The target is an EF-hand domain-containing protein from Chytridiomycetes. Its site combines helices carrying charged and hydrophobic side chains with a loop and both ends of the chain.

Target sequence: MTIDKAKLLSSYAVFDSHPNGMLSLAEIDKALIHIAPDVAKDKPAIMRAYKASDKHGRQGAKKADGFISKDEFEGFVENLVKYDKIYKMFQGMDKDGDKRVNFTEFEAGRKKLGLTDGNARADFDEIDKNGGGFILFDEFCAYLTQF

Starting nanobody (VHH), the first lead: QVQLVESGGGLVQAGGSLRLSCAASGRTSEIAATGWFRQAPGKEREIVGAIRWRDGRTYYADSVRGRVTISRDYAQNTVYLQMNSLKPEDTAVYYCAASNIGVFGVEDGEESFDYWGQGTQVTVSS

Predicted starting complex, target first:
């Protein structure tokens, strides 16, 4: 299940179906159904990539305009590939499909993530910032993309 | 956008040691993890180990555990693979790879890595 980044980057015209140089979330969803249907179903990854890319590169007091410009498109595709990879890992751990990962699921799945050295409880608690006993997708992304 | 170049390969006698280097250039701020892979003649490419840049956590495959150490140099954007007690079965082309997320699993080895070097040959003579 490998996203073809080059295909996505070359497909801007398919995304911008009302060719105004500005992509709405609806245009993104529609294009992905056609170009990369496996990615299209991963709505949390799409949403996170959309939000991250709409903010990037903007200066100061300028607010996000709710669209992805042509200049932001490469960044969006890079974020989409990254967050879709993470989302698929998250789904693999979320055995009961409740869109959150408890400690038992995390402990069982951490081998696949290469996190077998160290303390599973400590790793879980670091990700679960609010102490709710569950890891949400956005918390998982924040933990995995720290540098 | 990220380029990786391996160096340090060569011929070494069994029982010897060798250090490989993986120098990164380009948008290196996107690198969250660096891994080492190897491919012996006629075999599938396999992970050797990996390091997470954020905290230096490492993973090592069982076949090399105890004989290799992976380390990083932030100033040089370089990751090292120190190999000791080398065996003829360690003969392979060694590749470094980089990922923009801070995890890597045995089952998801190559799929977790987005950027790949050209490889460097290591030959261990008996």
């Amino acid at each position: 299940m490998t996203i073809d980044k080059a295909k996505l980057l070359s497909s801007y015209a398919v995304f911008d179906s009302h060719p105004n140089g500005m992509l709405s979330l609806a245009e993104i969803d529609k294009a992905l159904i056609h170009i990369a249907p496996d990615v299209a179903k991963d709505k949390p990854a799409i949403m996170r990539a959309y939000k991250a890319s709409d903010k990037h590169g903007r200066q100061g007091a300028k607010k996000a305009d709710g669209f992805i410009s042509k200049d932001e498109f490469e960044g969006f595709v890079e974020n989409l590939v990254k967050y879709d990879k993470i989302y698929k890992m998250f789904q693999g751990m979320d055995k009961d499909g409740d869109k959150r990962v408890n400690f038992t699921e995390f402990e069982a799945g951490r081998k696949k993530l290469g996190l077998t050295d160290g303390n599973a409880r400590a790793d879980f608690d670091e990700i679960d910032k609010n102490g709710g006993g569950f890891i949400l997708f956005d918390e998982f992304c924040a933990y995995l993309t720290q540098f | 956008q990220v380029q990786l170049v391996e160096s340090g390969g060569g011929l070494v006698q069994a029982g010897g040691s060798l250090r490989l280097s993986c120098a990164a250039s380009g948008r290196t701020s996107e690198i969250a993890a660096t891994g080492w892979f190897r491919q012996a003649p006629g075999k599938e490419r396999e992970i050797v180990g990996a390091i997470r840049w954020r905290d230096g956590r490492t993973y090592y495959a069982d076949s090399v555990r105890g004989r290799v150490t992976i380390s990083r140099d932030y100033a040089q954007n370089t990751v090292y693979l120190q190999m000791n007690s080398l065996k003829p079965e360690d003969t392979a082309v060694y590749y470094c790879a980089a990922s923009n997320i801070g995890v890597f699993g045995v089952e998801d080895g190559e799929e977790s890595f987005d950027y790949w070097g050209q490889g460097t040959q290591v030959t261990v003579s008996s």

All structures and binding outcomes here were computed, not measured. Residues are numbered sequentially along each chain, not by an antibody scheme, and every mutation was in the binder.

## Mutant 1: position 114

Changing aspartate 114 to glutamate in CDR3 was predicted to be harmless but no help. The longer acid traded a salt bridge with target Lys85 for one with Lys5, plausibly an even exchange. The starting design remained the current lead.

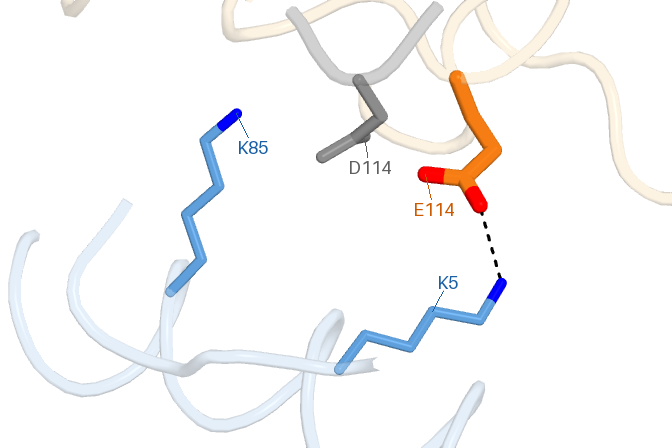
Aspartate 114 to glutamate, with the old side chain gray, the new one orange, and target Lys5 and Lys85 blue. Throughout, dashed lines are the polar contacts of just the one model drawn; the description keeps to bonds found in a majority of the models.

## Mutant 2: positions 32 and 112

Alanine 32 to leucine in CDR1, together with serine 112 to phenylalanine in CDR3, was predicted to strengthen binding. Leu32 reached target Thr145 as well as Phe147, while position 112 exchanged a backbone hydrogen bond to target Lys85 for contact with Met89. Both larger side chains probably buried more nonpolar surface, though neither was tested alone. This became the current lead.

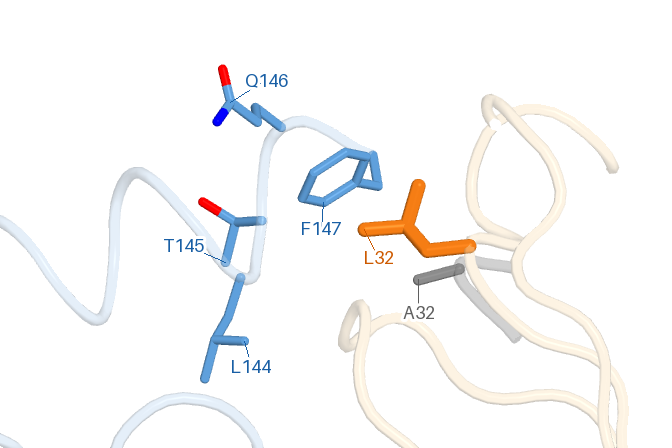
Alanine 32 to leucine, beside target Thr145 and Phe147.

## Mutant 3: positions 52 and 105

With arginine 52 to lysine in CDR2 and glycine 105 to serine in CDR3, the nanobody was predicted to bind far worse. Arg52 had hydrogen-bonded to target Tyr143 and rested against Phe147, whereas Gly105 only grazed target Lys112 and Leu113. Lysine lacks arginine's flat guanidinium group, which may have mattered, but the mutant could not be placed reliably and either change could be responsible. Both were dropped.

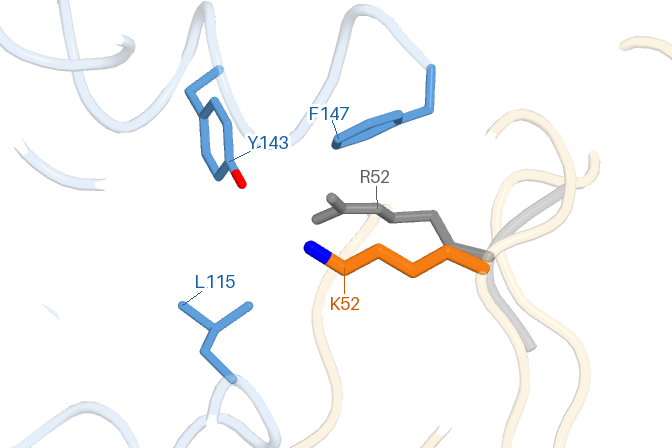
Arginine 52 to lysine, with target Leu115, Tyr143 and Phe147.

## Mutant 4: positions 31 and 107

Pairing isoleucine 31 to leucine in CDR1 with glutamate 107 to arginine in CDR3 was predicted to be harmful. Position 31 made no consistent contact either way. Glu107 had lain against target Lys112, but Arg107 met Leu113 instead, and the binder shifted, separating its Tyr59 from target Gly114. Reversing a charge beside a lysine is a possible cause. Neither mutation was kept.

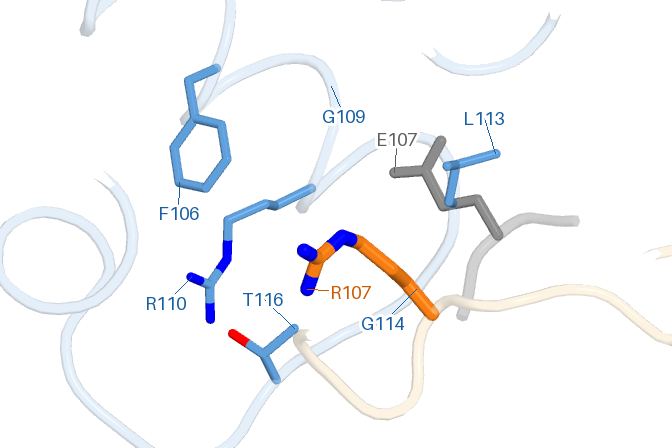
Glutamate 107 to arginine near target Arg110 and Leu113, with the old binder overlaid on the new pose.

## Mutant 5: positions 103 and 106

Two CDR3 mutations, valine 103 to phenylalanine and valine 106 to tyrosine, were predicted to weaken binding. Phe103 retained target Met89, Leu113 and Leu144 but lost Leu115. Tyr106 touched target Lys112 without the backbone hydrogen bond that valine had made to it. The rings may have been too bulky for this close-fitting stretch, and the current lead stood.

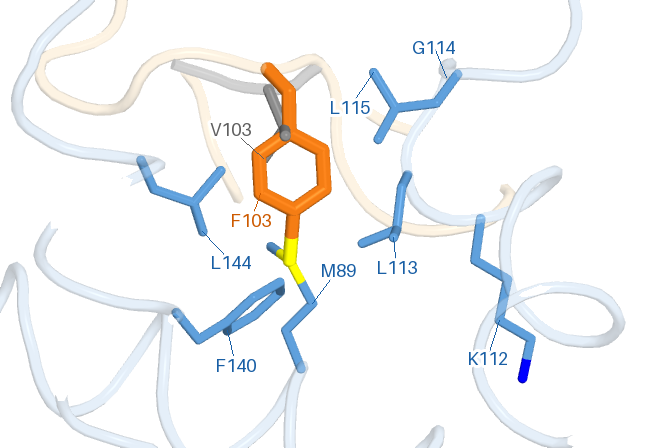
Valine 103 to phenylalanine, among target Met89, Leu113, Leu115 and Leu144.

## Mutant 6: position 57

Arginine 57 to threonine in CDR2 was expected to give a much weaker binder, and was discarded. Despite sitting near target Arg110, the arginine had formed a salt bridge with Asp123, hydrogen-bonded to the backbone of Leu115 and Asp117, and leaned on Leu115. Threonine held none of these, and binder Asp55 and Tyr59 lost contacts too. A short polar side chain apparently left this target loop unsupported.

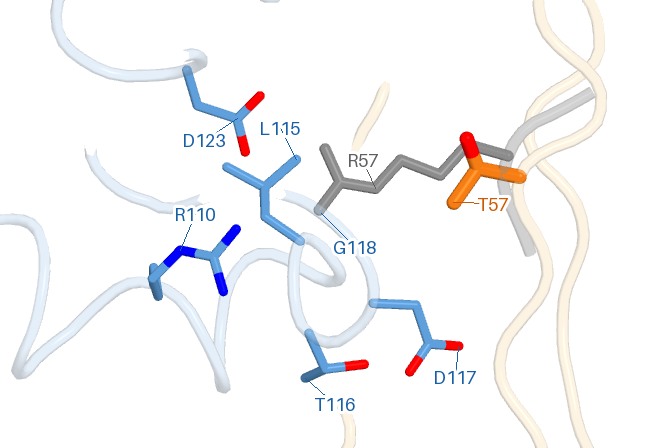
Arginine 57 to threonine, with target Arg110, Leu115, Asp117 and Asp123.

## Mutant 7: position 30

Glutamate 30 to serine in CDR1 was predicted to be neutral. Neither residue engaged the target steadily, so there was probably little to lose. The current lead kept its glutamate.

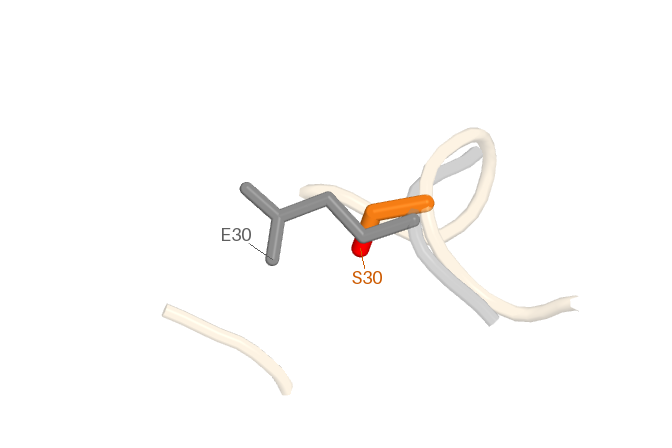
Glutamate 30 to serine, with no target residue near enough to draw.

## Mutant 8: position 32

Taking leucine 32 to tryptophan was inferior by the score. The indole added target Gln146 to the existing Thr145 and Phe147 contacts, but binder Asp55 came away from Phe147. Such a large ring may crowd the target's C-terminus. Leucine stayed.

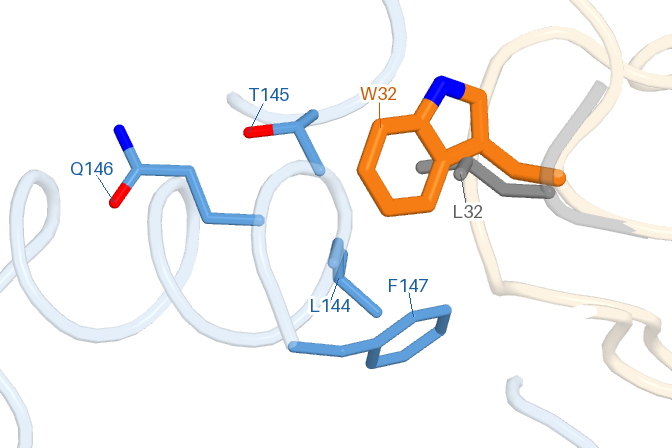
Leucine 32 to tryptophan, beside target Thr145, Gln146 and Phe147.

## Mutant 9: position 104

Predicted binding was about the same after changing phenylalanine 104 to histidine in CDR3. Both rings lay against target Gly114, and a hydrogen bond to the Gly114 backbone replaced one to Leu113. The spot seems to accept either flat side chain. The current lead was unchanged.

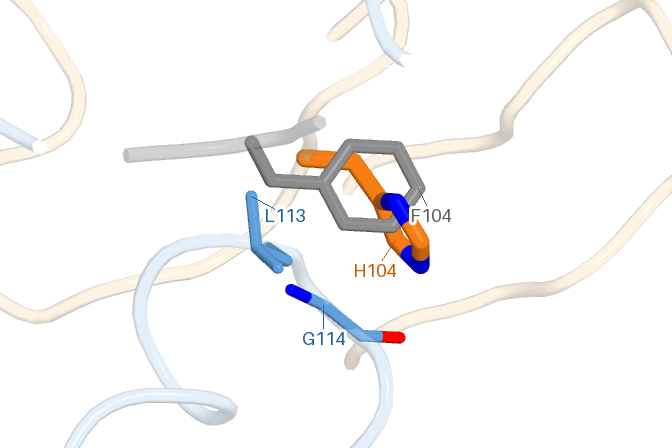
Phenylalanine 104 to histidine, by target Leu113 and Gly114.

## Mutant 10: position 101

Isoleucine 101 to aspartate in CDR3 was predicted to be very harmful and was not kept. Isoleucine had nestled among target Lys82, Lys85, Ile86 and Leu144, and with aspartate no dependable binding arrangement emerged. Nearby lysines might seem to invite an acid, but their hydrocarbon stems probably help form a greasy pocket where burying a charge is costly.

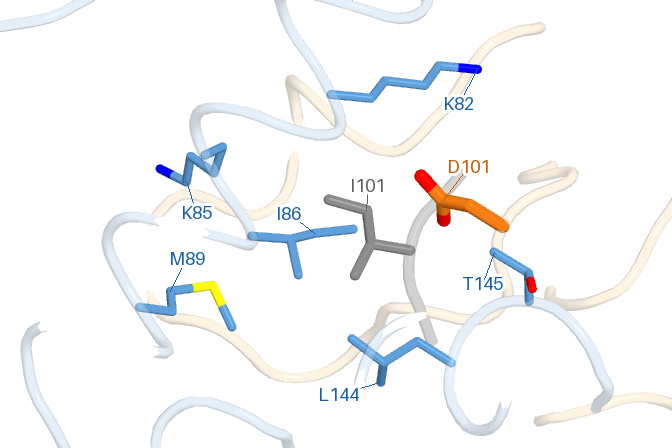
Isoleucine 101 to aspartate, among target Lys82, Lys85, Ile86 and Leu144.

## Mutant 11: position 105

Changing glycine 105 to valine in CDR3 was predicted to be helpful, giving a new current lead. Like glycine, valine only brushed target Lys112 and Leu113, adding a faint touch on Met89, so its own contacts explain little. Elsewhere, binder Arg54 gained a salt bridge with target Glu126, and binder Glu111 a hydrogen bond to target Thr2. Valine may have stiffened the loop in a useful shape.

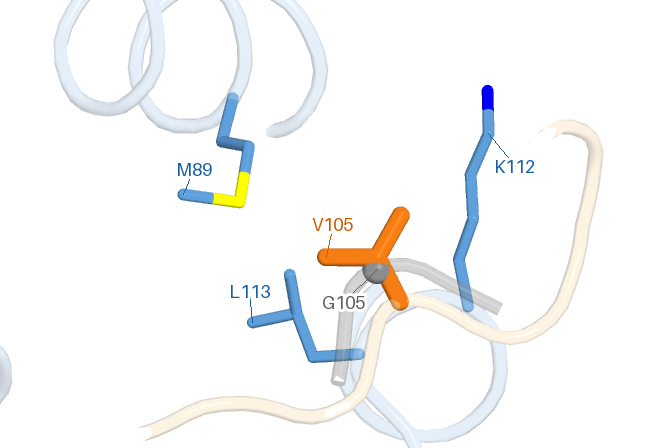
Glycine 105 to valine, near target Met89, Lys112 and Leu113.

## Mutant 12: position 33

The mutant carrying alanine 33 to valine in CDR1 was predicted to bind better and became the current lead. Alanine had made no lasting contact, but valine reached target Leu115. Binder Tyr59 also closed against that leucine, and binder Arg52 moved its hydrogen bond from target Tyr143 to the Leu115 backbone. A little extra hydrophobic bulk seems to have completed a cradle around Leu115.

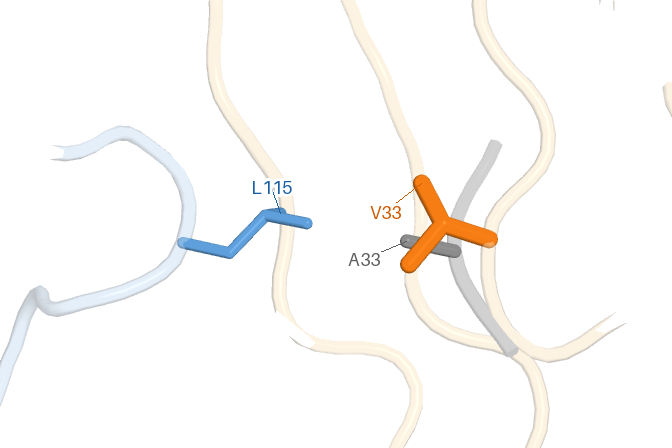
Alanine 33 to valine, with target Leu115.

## Mutant 13: position 100

Asparagine 100 to glutamate in CDR3 was predicted to weaken binding and was set aside. A simple contact with target Lys82 became a salt bridge, yet binder Val33, Arg52 and Tyr59 all lost their hold on target Leu115. The new ion pair probably could not repay that loss.

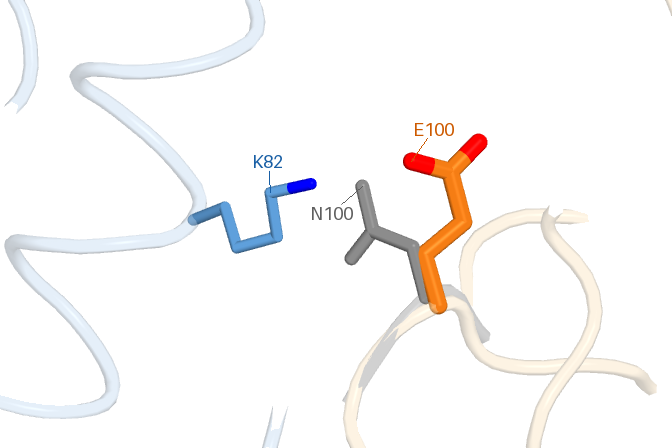
Asparagine 100 to glutamate, with target Lys82.

## Mutant 14: position 27

Arginine 27 to histidine in CDR1 was predicted to be harmless, leaving the current lead in place. The salt bridge with target Glu78 disappeared without replacement, suggesting it contributed little, as is common for surface ion pairs.

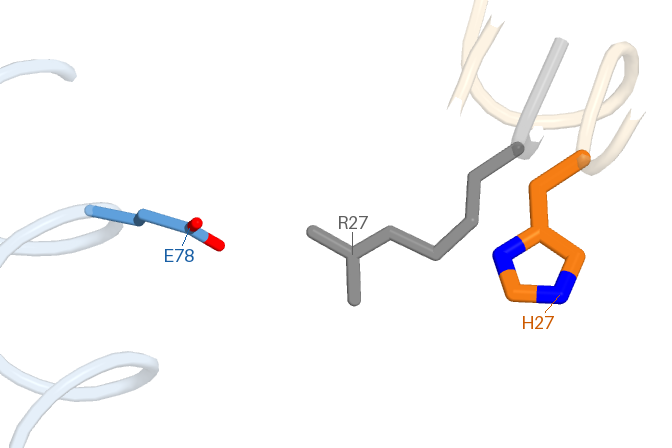
Arginine 27 to histidine, with target Glu78.

## Mutant 15: positions 59 and 111

Combining tyrosine 59 to arginine in CDR2 with glutamate 111 to methionine in CDR3 was far inferior by the score. Tyr59 had covered target Gly114 and Leu115. Arg59 kept Leu115 and paired with target Asp123, but approached the like charge of Arg110. Met111 lost the hydrogen bonds to target Thr2 and Lys85. The binder also shifted, and its Val33 and Arg52 lost their Leu115 contacts. The two mutations' effects cannot be separated, and neither was retained.

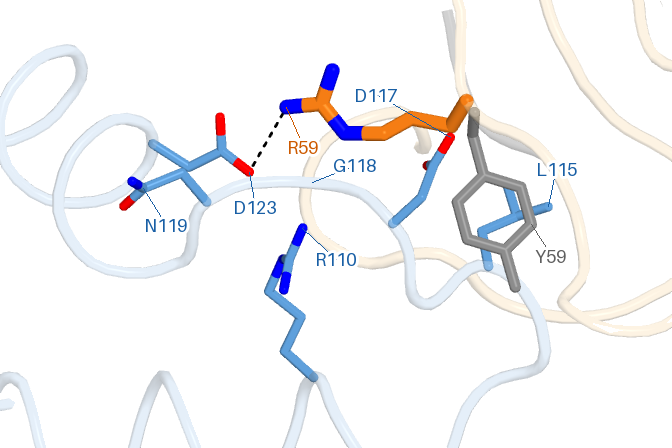
Tyrosine 59 to arginine near target Arg110, Leu115 and Asp123, with the old binder overlaid on the new pose.

## Mutant 16: position 59

Tyrosine 59 to isoleucine was expected to make a weaker binder. Isoleucine still met target Gly114 but not Leu115, which also lost binder Val33 and Arg52. Hydrophobicity alone apparently could not replace the ring's reach, and tyrosine stayed.

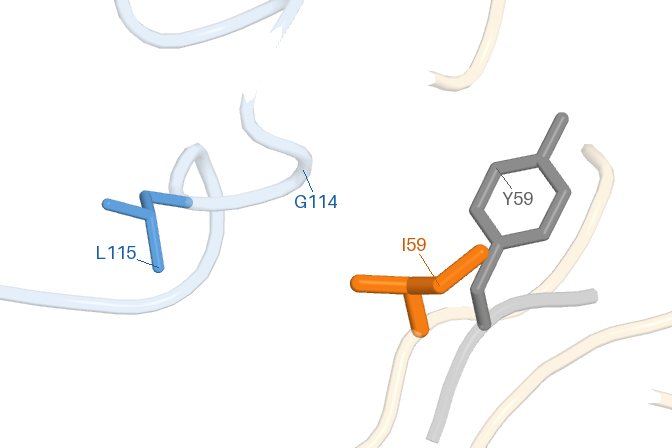
Tyrosine 59 to isoleucine, by target Gly114 and Leu115.

## Mutant 17: position 57

Changing arginine 57 to valine left predicted binding about level, so the current lead stood. Valine gave up the salt bridge with target Asp123, but avoided the repulsion from Arg110 and stayed against Leu115 and Asp117. Similarly sized threonine had lost this loop, so contact with it may matter more than charge, although threonine was tested in an earlier lead.

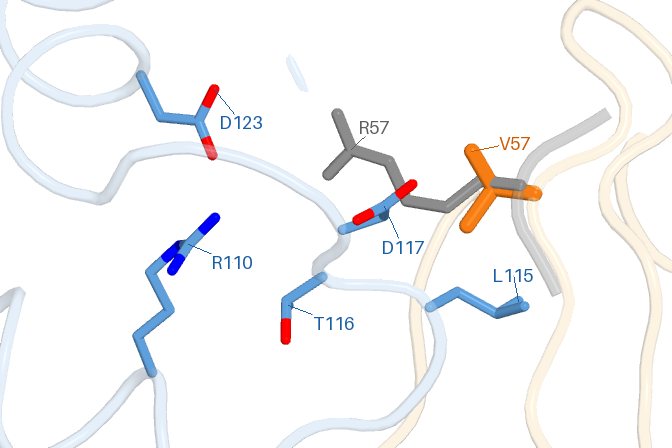
Arginine 57 to valine, with target Arg110, Leu115, Asp117 and Asp123.

## Mutant 18: position 59

Tyrosine 59 to glutamine was predicted to weaken binding greatly and was dropped. Glutamine merely skimmed target Gly114, Thr116 and Asp117. The binder moved, its Val33 and Arg52 released target Leu115, and Arg52 also left Phe147. This again suggests that the aromatic ring supported its neighbors.

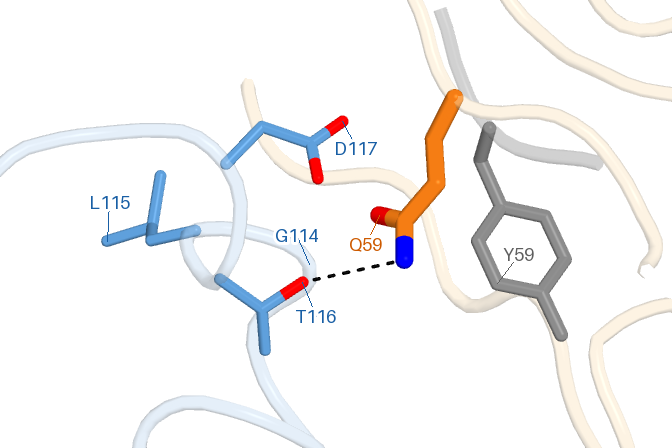
Tyrosine 59 to glutamine, by target Gly114, Leu115, Thr116 and Asp117.

## What the predictions favor

The best design was mutant 12, predicted to bind far better than the start, with a confidently modelled interface. It carried alanine 32 to leucine, alanine 33 to valine, glycine 105 to valine and serine 112 to phenylalanine.

Final sequence: QVQLVESGGGLVQAGGSLRLSCAASGRTSEILVTGWFRQAPGKEREIVGAIRWRDGRTYYADSVRGRVTISRDYAQNTVYLQMNSLKPEDTAVYYCAASNIGVFVVEDGEEFFDYWGQGTQVTVSS

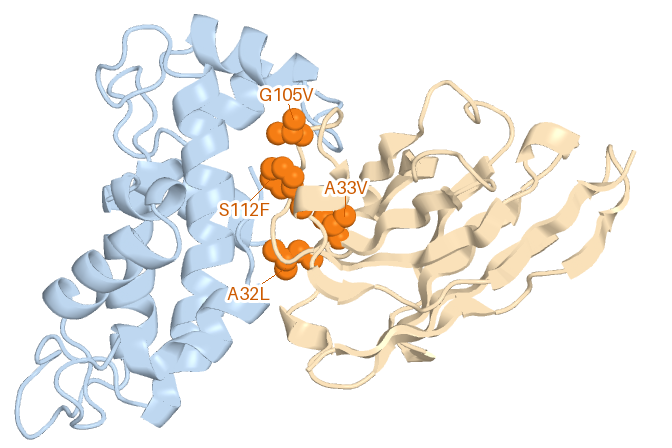
The whole final complex, with the target pale blue, the binder pale orange and the side chains that differ from the start as orange spheres.

The predictions favor a snug hydrophobic fit in two regions. Against the target's helices, binder Ile101 and Val103 supply branched aliphatic side chains, with Phe112 beside target Met89. Valine is preferred to glycine at binder position 105, in a stretch where Gly102, Phe104 and Val106 hydrogen-bond backbone to backbone with the target. Around target Leu115, the favored binder residues are a small hydrophobe at 33, tyrosine at 59, and arginine or valine at 57, alongside Arg52. Binder Leu32 covers the target's C-terminus.

Binder positions 27, 30, 104 and 114 tolerated the substitutions tried. The predictions argue against an acid at 100 or 101, tryptophan at 32, threonine at 57, aromatics at both 103 and 106, and replacing the ring at 59. Above all, they discourage gaining a salt bridge at the cost of the fit around target Leu115.